# Designing a minibinder against a RusA-like endonuclease

How does a small protein hold on to a site that is part exposed backbone, part hydrophobic patch and part charged surface? The Holliday junction resolvase RusA-like endonuclease from Micromonosporaceae poses this problem, with a strand edge lying beside a short helix and charged side chains around both.

Target sequence: MHHGSVEDMTDLPDGTEGTAEIAFDVPGWPPTKNEATSLLSAGHSHAARVRALLNAAGQAAARLGWPPLACQIALDLVVRGPNQAPSDATNYLGGVGDVLQVKATGNLDLAHLGALRQVALYLDDRQVRQIRYTEEWAEQPSYTVRIHPLAVGAAPGPAAGQSSSSAPHPLN

Starting binder: RRRRRRRRRRIRVEFEVTDDGEVRVLEFEVSYDDYDGDDDDEEEEEERLRIEEKMERFLARLYRRRRQ

Predicted structure:
Amino acid sequence: MHHGSVEDMTDLPDGTEGTAEIAFDVPGWPPTKNEATSLLSAGHSHAARVRALLNAAGQAAARLGWPPLACQIALDLVVRGPNQAPSDATNYLGGVGDVLQVKATGNLDLAHLGALRQVALYLDDRQVRQIRYTEEWAEQPSYTVRIHPLAVGAAPGPAAGQSSSSAPHPLN
Amino acid sequence: RRRRRRRRRRIRVEFEVTDDGEVRVLEFEVSYDDYDGDDDDEEEEEERLRIEEKMERFLARLYRRRRQ
């Protein structure tokens, strides 16, 4: 029996739920992790980049109700700019990865971040098990971060079956 | 400095780290959008190798301690 196959507020059948992704754009270059000074310190030369990243991540997380994930994740970073990126890909990946994890209480004073110190998309950057990095040209520097959970418990492809091969059922 | 010509570099790399901490390369492409592909082929290959090596070291560093 069909239960009113009209698209209600859930939009799609349950079979398409569970493909969670957070994605957001940030102006400027990403912060880099290639100095002894912590990226999170107020004195770091990239402190403004850290704030820009946390602002964008926090807004996206609030819109989605995104909690810091504890599972394995994929990280996709696209860096754009008018020249070749001024730092190596690994420095950007290290910087973004470090900034977006839960802020350790450690000895570091995070007061300059205010509410931003609560922004995290995952607990620890060692949860990152898949990385995609892309560089593209653009007239102004900017970057995009995408994060999505990976299957835990690692049977091939059991991601709850919800991100199964279904292209969304297009009405056309 | 006479280098005003900017090569538009495209990098697209994808790596996976297994539960055992092994790094697998799923995709690795470095290319340039400008049309000047003569002597640059050797320099491009060296740059590709350099990027790959740095990325593999970065991933290995994330998971080094698991060797015990």
């Amino acid at each position: 029996m069909h239960h009113g196959s009209v698209e209600d507020m859930t939009d799609l059948p349950d079979g398409t739920e569970g493909t969670a992704e957070i994605a957001f754009d940030v102006p400027g270059w990403p912060p880099t992790k290639n100095e002894a000074t912590s990226l999170l310190s107020a004195g770091h030369s990239h402190a403004a980049r850290v704030r820009a990243l946390l602002n964008a991540a926090g807004q996206a997380a609030a819109r989605l109700g995104w909690p810091p994930l504890a599972c394995q994740i994929a990280l996709d970073l696209v860096v754009r700019g008018p020249n070749q990126a001024p730092s190596d890909a690994t420095n950007y990946l290290g910087g973004v990865g470090d900034v977006l994890q839960v802020k350790a209480t450690g000895n570091l004073d995070l007061a300059h971040l205010g509410a931003l110190r609560q922004v995290a998309l995952y607990l620890d950057d060692r949860q990152v098990r898949q990385i995609r990095y892309t560089e593209e040209w653009a007239e102004q520097p900017s970057y995009t971060v995408r994060i999505h959970p990976l299957a835990v418990g690692a049977a091939p492809g059991p991601a709850a079956g919800q991100s199964s091969s279904s292209a969304p059922h297009p009405l056309n | 400095r006479r280098r005003r010509r900017r090569r538009r570099r495209r990098i697209r790399v994808e790596f996976e780290v297994t539960d055992d901490g092994e790094v697998r390369v799923l995709e690795f492409e470095v290319s340039y959008d400008d049309y000047d592909g003569d002597d640059d082929d050797e320099e491009e290959e060296e740059e590709r190798l350099r990027i790959e090596e740095k990325m593999e070291r970065f991933l290995a560093r994330l998971y080094r301690r698991r060797r015990q």

All structures and binding effects here are computed, and none has been measured.

The 68-residue binder pairs its first strand with the target's R129 to E135 stretch and lays its helix against target T90, L93 and G94. Each round mutates the parent, the best design so far, and is compared with it. Mutations are always in the binder, and target residues are identified as such.

## The paired strand and its surroundings

Problem, round 1: What does E16Q do by removing a charge from the binder's first strand?

Solution: Predicted affinity increases. E16 only grazes target R129 and Q130, whereas Q16 hydrogen-bonds to Q130, plausibly because an amide can donate as well as accept. Binder F15 and F58 also gain packing on target I131, and M55 on target Y133. E16Q is carried forward.

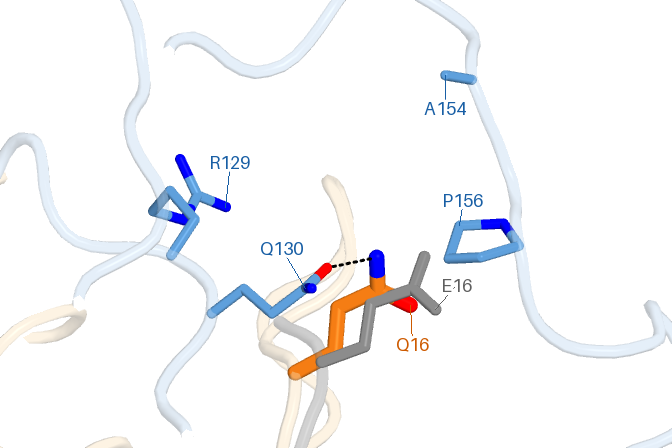
E16Q near target R129 and Q130, with the old binder laid onto the new pose; the old side chain is gray, the new one orange and target residues blue. Throughout, dashed lines are the polar contacts of just the one model drawn; the text counts only contacts that most of the models share.

Problem, round 2: Does R65K, a swap of positive residues late in the helix, matter?

Solution: It scores level with the parent, which stays. Lysine preserves the salt bridge to target D125 and the packing and backbone hydrogen bond with target R126, so either side chain appears adequate.

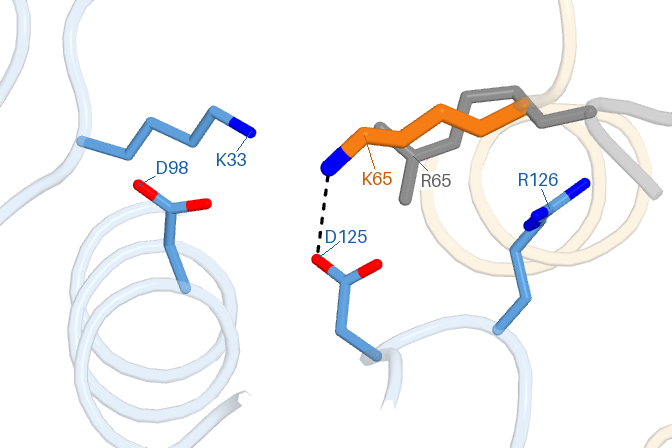
R65K with target K33, D125 and R126.

Problem, round 3: How does the second strand respond to L26Y?

Solution: The variant scores far below the parent and is dropped. Leucine only brushes target Q130, yet with tyrosine no reliable complex is predicted. The ring may crowd the site or disturb the binder's fold.

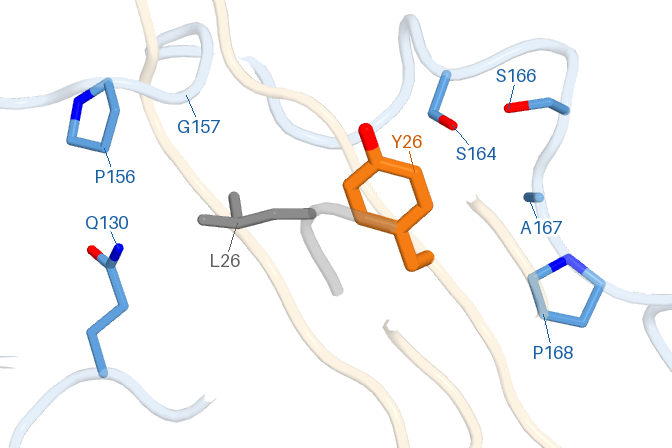
L26Y laid onto the parent's pose, near target Q130 and P156.

Problem, round 4: What follows from R9H, in the loop before the first strand?

Solution: Predicted affinity decreases, so R9 stays. Histidine still rests on target Q84, but the salt bridge to target E135 becomes a hydrogen bond. A full positive charge probably suits that carboxylate better.

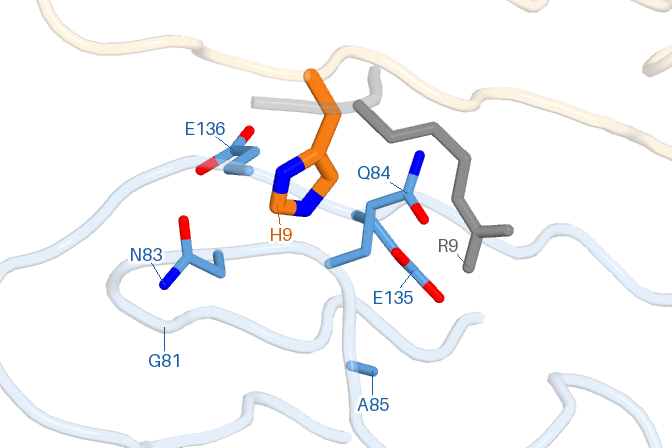
R9H with target Q84 and E135.

Problem, round 5: What happens with E14P, midway along the first strand?

Solution: It is expected to reduce affinity sharply and is discarded. E14 hydrogen-bonds to target Q130 and lies against target R132, while the variant has no dependable pose. Proline lacks a backbone NH and likely distorts the pairing strand.

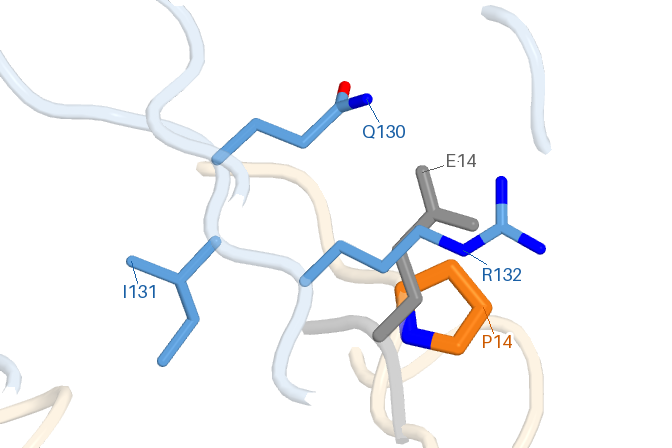
E14P laid onto the parent's pose, beside target Q130, I131 and R132.

## The helix and the flanking positions

Problem, round 6: What does the charge reversal K54D do in the helix?

Solution: It scores above the parent and replaces it. A salt bridge with target D88 gives way to two neighbouring negative charges, and binder R65 loses its packing on target R126. These contacts do not explain the gain.

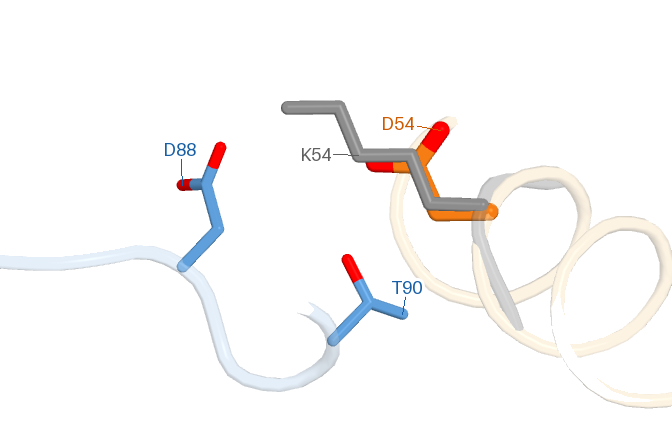
K54D with target D88 and T90.

Problem, round 7: How does T18F fare at the end of the first strand?

Solution: Predicted affinity decreases steeply, and T18 remains. Threonine skims target R129, whereas phenylalanine settles against target A155. Binder Q16 loses its hydrogen bond to target Q130, which may contribute.

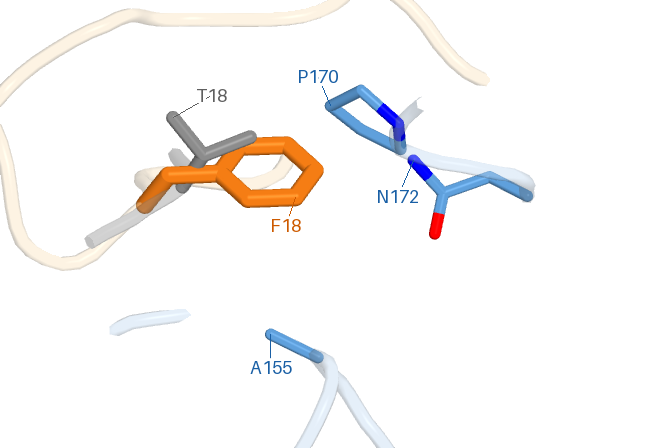
T18F with target A155, P170 and N172.

Problem, round 8: What comes of L26N/Y63F, which alters the second strand and the helix together?

Solution: The pair scores below the parent and is set aside. N26 gives up leucine's packing on target Q130, and F63 loses tyrosine's on target R129. The binder shifts, and its E14 no longer hydrogen-bonds to Q130. Neither mutation can be blamed separately.

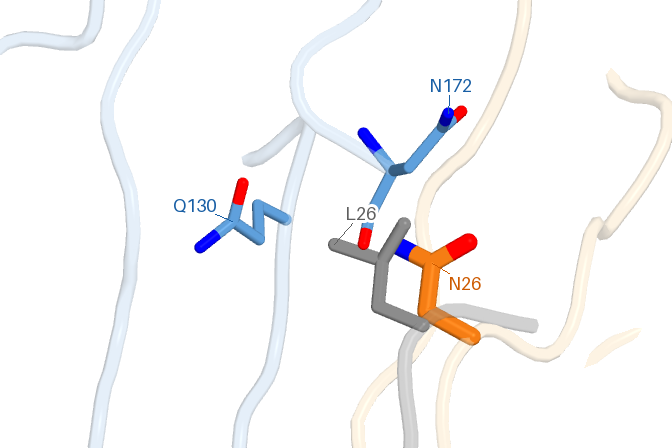
L26N with target Q130 and N172.

Problem, round 9: What is the effect of F58M, in the middle of the helix?

Solution: It is expected to reduce affinity, so F58 stays. The ring covers target T90, L93, G94 and I131, while methionine reaches only T90 in a shifted pose. A broad, flat side chain seems to fit the surface that glycine leaves open.

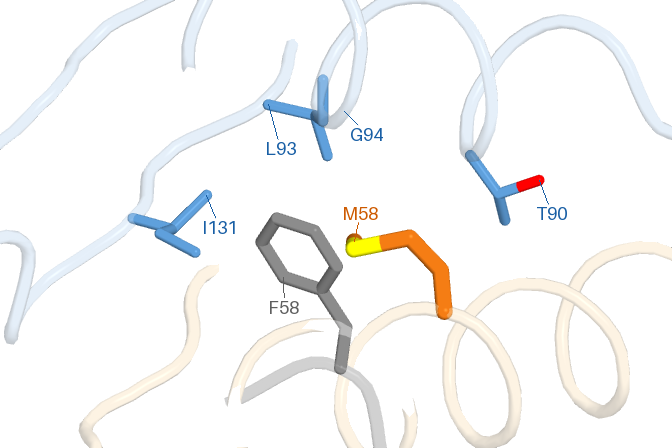
F58M with target T90, L93, G94 and I131.

Problem, round 10: What if Y63G removes a helix side chain altogether?

Solution: Predicted affinity is essentially unchanged, and the parent stands. Packing on target R129 fades, and binder D19 loses its salt bridge to the same arginine. Neither contact appears essential here.

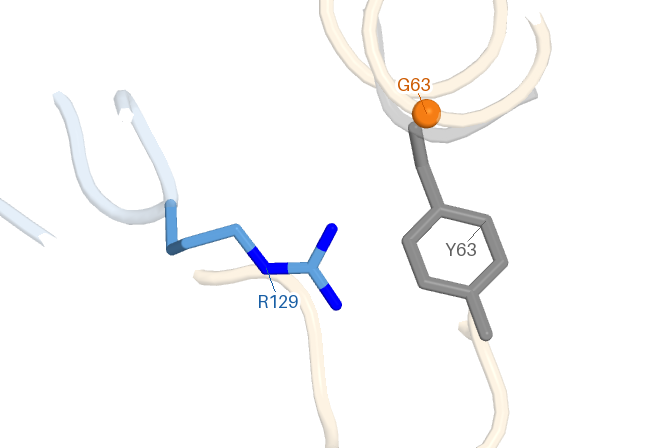
Y63G beside target R129.

## Where strand and helix meet the target

Problem, round 11: How does the first strand take two rings, V13F/T18H?

Solution: This variant scores far below the parent and is dropped. F13 keeps its backbone pairing with target Y133 and reaches target A89 and L93, but binder M55 loses contact with Y133. H18, like threonine, hardly meets target R129. Crowding at position 13 is plausible, though the two effects are not separated.

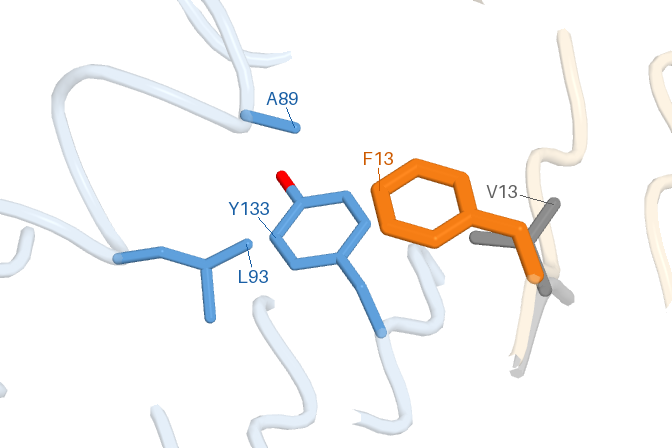
V13F with target A89, L93 and Y133.

Problem, round 12: What results from F15D/R50N, in the first strand and helix?

Solution: Predicted affinity decreases greatly, so neither is kept. In the parent, F15 pairs with and packs against target I131, and R50 forms a salt bridge with target D88. The variant yields no trustworthy pose. Burying a carboxylate by I131 could be costly, but R50N may share the blame.

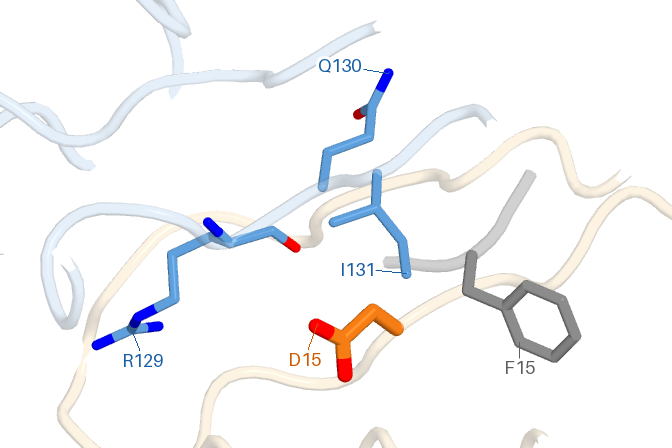
F15D laid onto the parent's pose, beside target R129, Q130 and I131.

Problem, round 13: What does the larger side chain of L62W do in the helix?

Solution: It is expected to reduce affinity substantially and is discarded. Leucine touches target D125, and tryptophan adds target L93, G94, G97 and I131. However, the binder moves, its Q16 and L26 lose target Q130, and its E27 loses the salt bridge to target R132. The bulk seems to displace the strands.

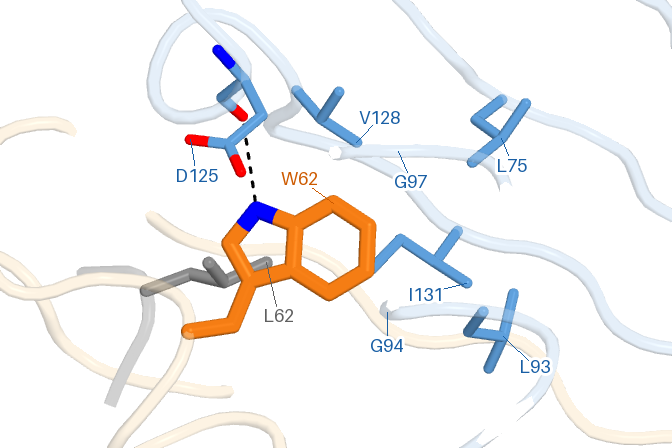
L62W with target L93, G94, G97, D125 and I131.

Problem, round 14: How does leucine compare with phenylalanine in F58L?

Solution: The variant scores far below the parent, so F58 remains. Leucine holds target T90 and L93 but misses G94 and I131. As with methionine, hydrophobicity without the ring's shape appears insufficient.

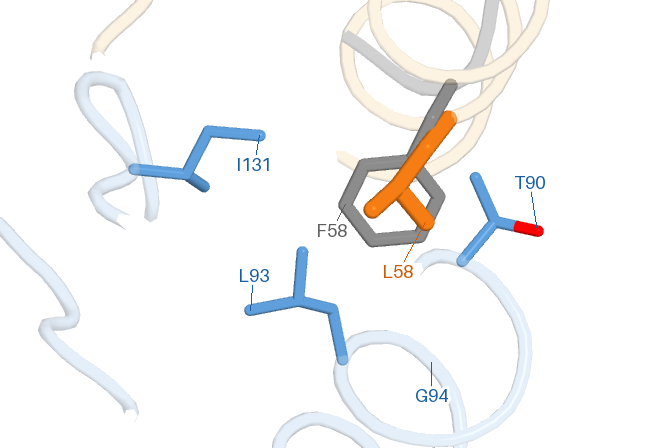
F58L with target T90, L93, G94 and I131.

Problem, round 15: What does R12H/E14A do to the first strand?

Solution: Predicted affinity increases, and both mutations enter the parent. R12 lies against the like-charged target R132, whereas H12 packs on target T134. A14 still touches R132 but gives up glutamate's salt bridge to it and hydrogen bond to target Q130. Binder M55 gains packing on target I131. Relieved repulsion may help, though neither mutation is tested alone.

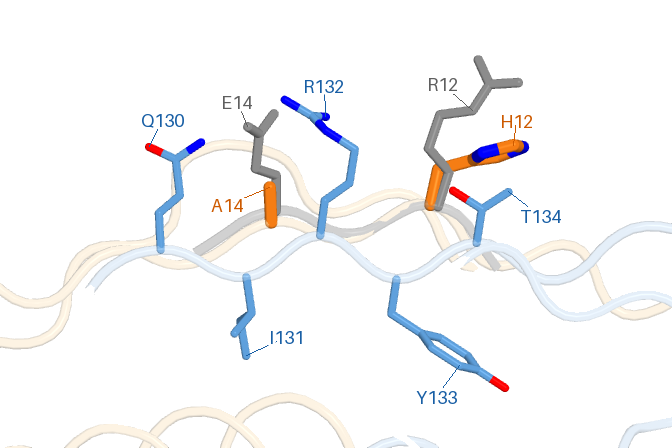
R12H/E14A with target Q130, R132 and T134.

Problem, round 16: What happens when V13A/T18F shrinks one strand residue and enlarges another?

Solution: The pair scores about the same as the parent, which is retained. A13 maintains the backbone pairing with target Y133. F18 loses threonine's backbone hydrogen bond to target R129, and Q16 loses its bond to target Q130, while binder L59 gains packing on R129.

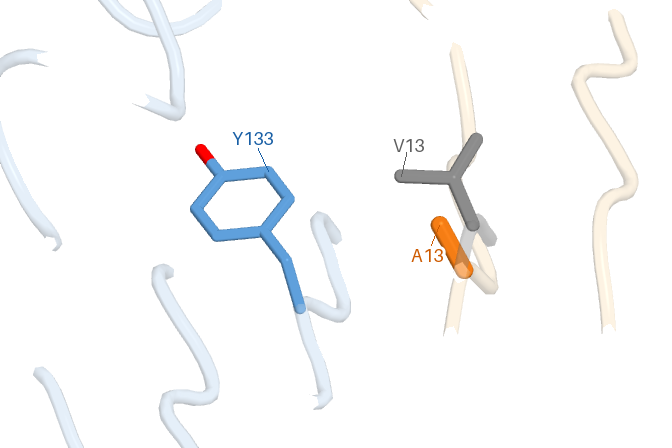
V13A beside target Y133.

Problem, round 17: What does T18F do alone in this parent?

Solution: It is expected to reduce affinity and is not kept. The same hydrogen bonds to target R129 and Q130 disappear, and the pose shifts. Since round 16 loses both without a net penalty, they cannot be the whole explanation; V13A apparently offsets the cost.

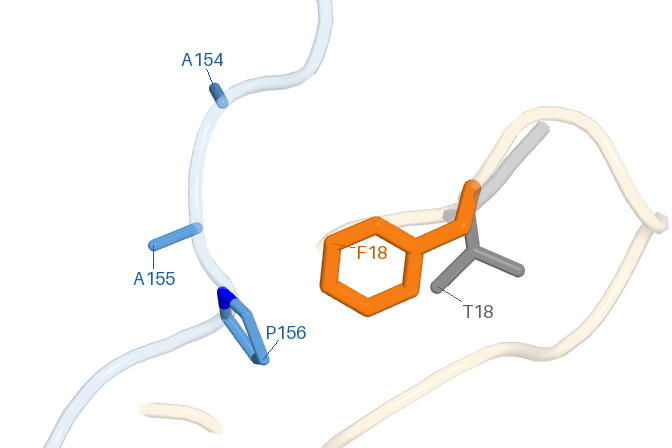
T18F near target A154, A155 and P156, with the old binder laid onto the new pose.

Problem, round 18: How does F58M fare alongside H12 and A14?

Solution: It scores below the parent and is dropped. Methionine now reaches target T90, L93 and I131 but still misses G94, as both replacements for the ring do in every test.

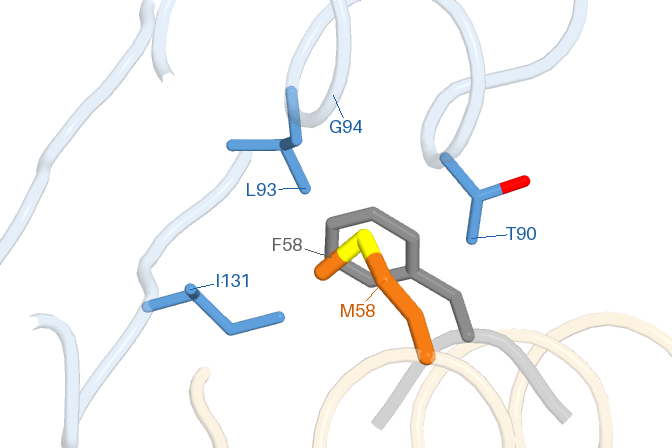
F58M with target T90, L93, G94 and I131.

Problem, round 19: What does the extra carbon of V17L do in the first strand?

Solution: Predicted affinity holds steady, so V17 stays. Leucine preserves the pairing and packing with target R129 and adds a backbone hydrogen bond to it, without evident benefit.

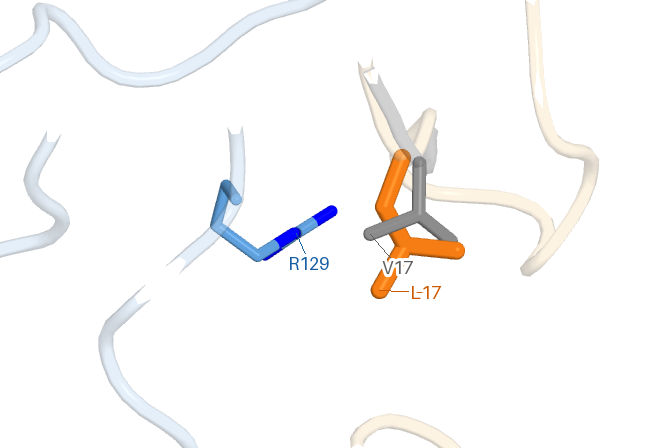
V17L beside target R129.

## The whole interface

The best design carries R12H/E14A/E16Q/K54D. It scores far above the starting binder, and its interface is predicted with confidence.

Final binder: RRRRRRRRRRIHVAFQVTDDGEVRVLEFEVSYDDYDGDDDDEEEEEERLRIEEDMERFLARLYRRRRQ

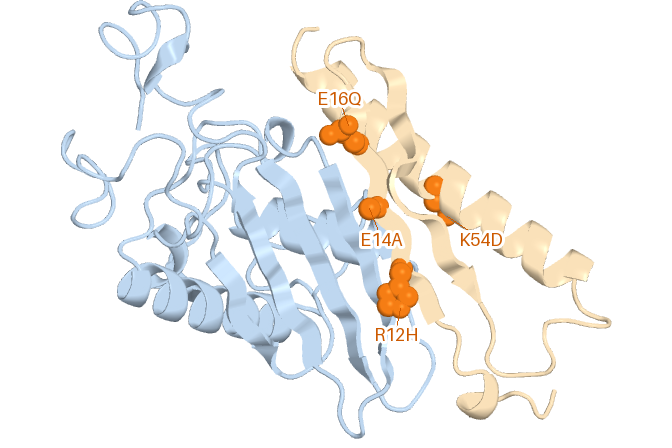
The final complex, with the target pale blue, the binder pale orange and side chains that differ from the start as orange spheres.

The predictions favor an unbroken strand in which binder positions 11, 13, 15 and 17 pair with target E135, Y133, I131 and R129. Along it, they prefer glutamine at 16 for target Q130, histidine at 12 together with alanine at 14, and threonine at 18. Valine or leucine serves at 17.

In the helix, they favor phenylalanine at 58 over target T90, L93, G94 and I131, with M55, L59 and the strand's F15 completing the hydrophobic contact. Around the edge, arginine suits position 9, and either arginine or lysine suits 65. Aspartate outscores lysine at 54 for reasons that remain unclear, and the side chain at 63 appears dispensable.

The predictions disfavor proline at 14, leucine or methionine at 58, and large rings at 26, at 62 or, as a lone mutation, at 18. On this target, added contacts do not ensure higher predicted affinity, especially when the binder shifts to make room for them.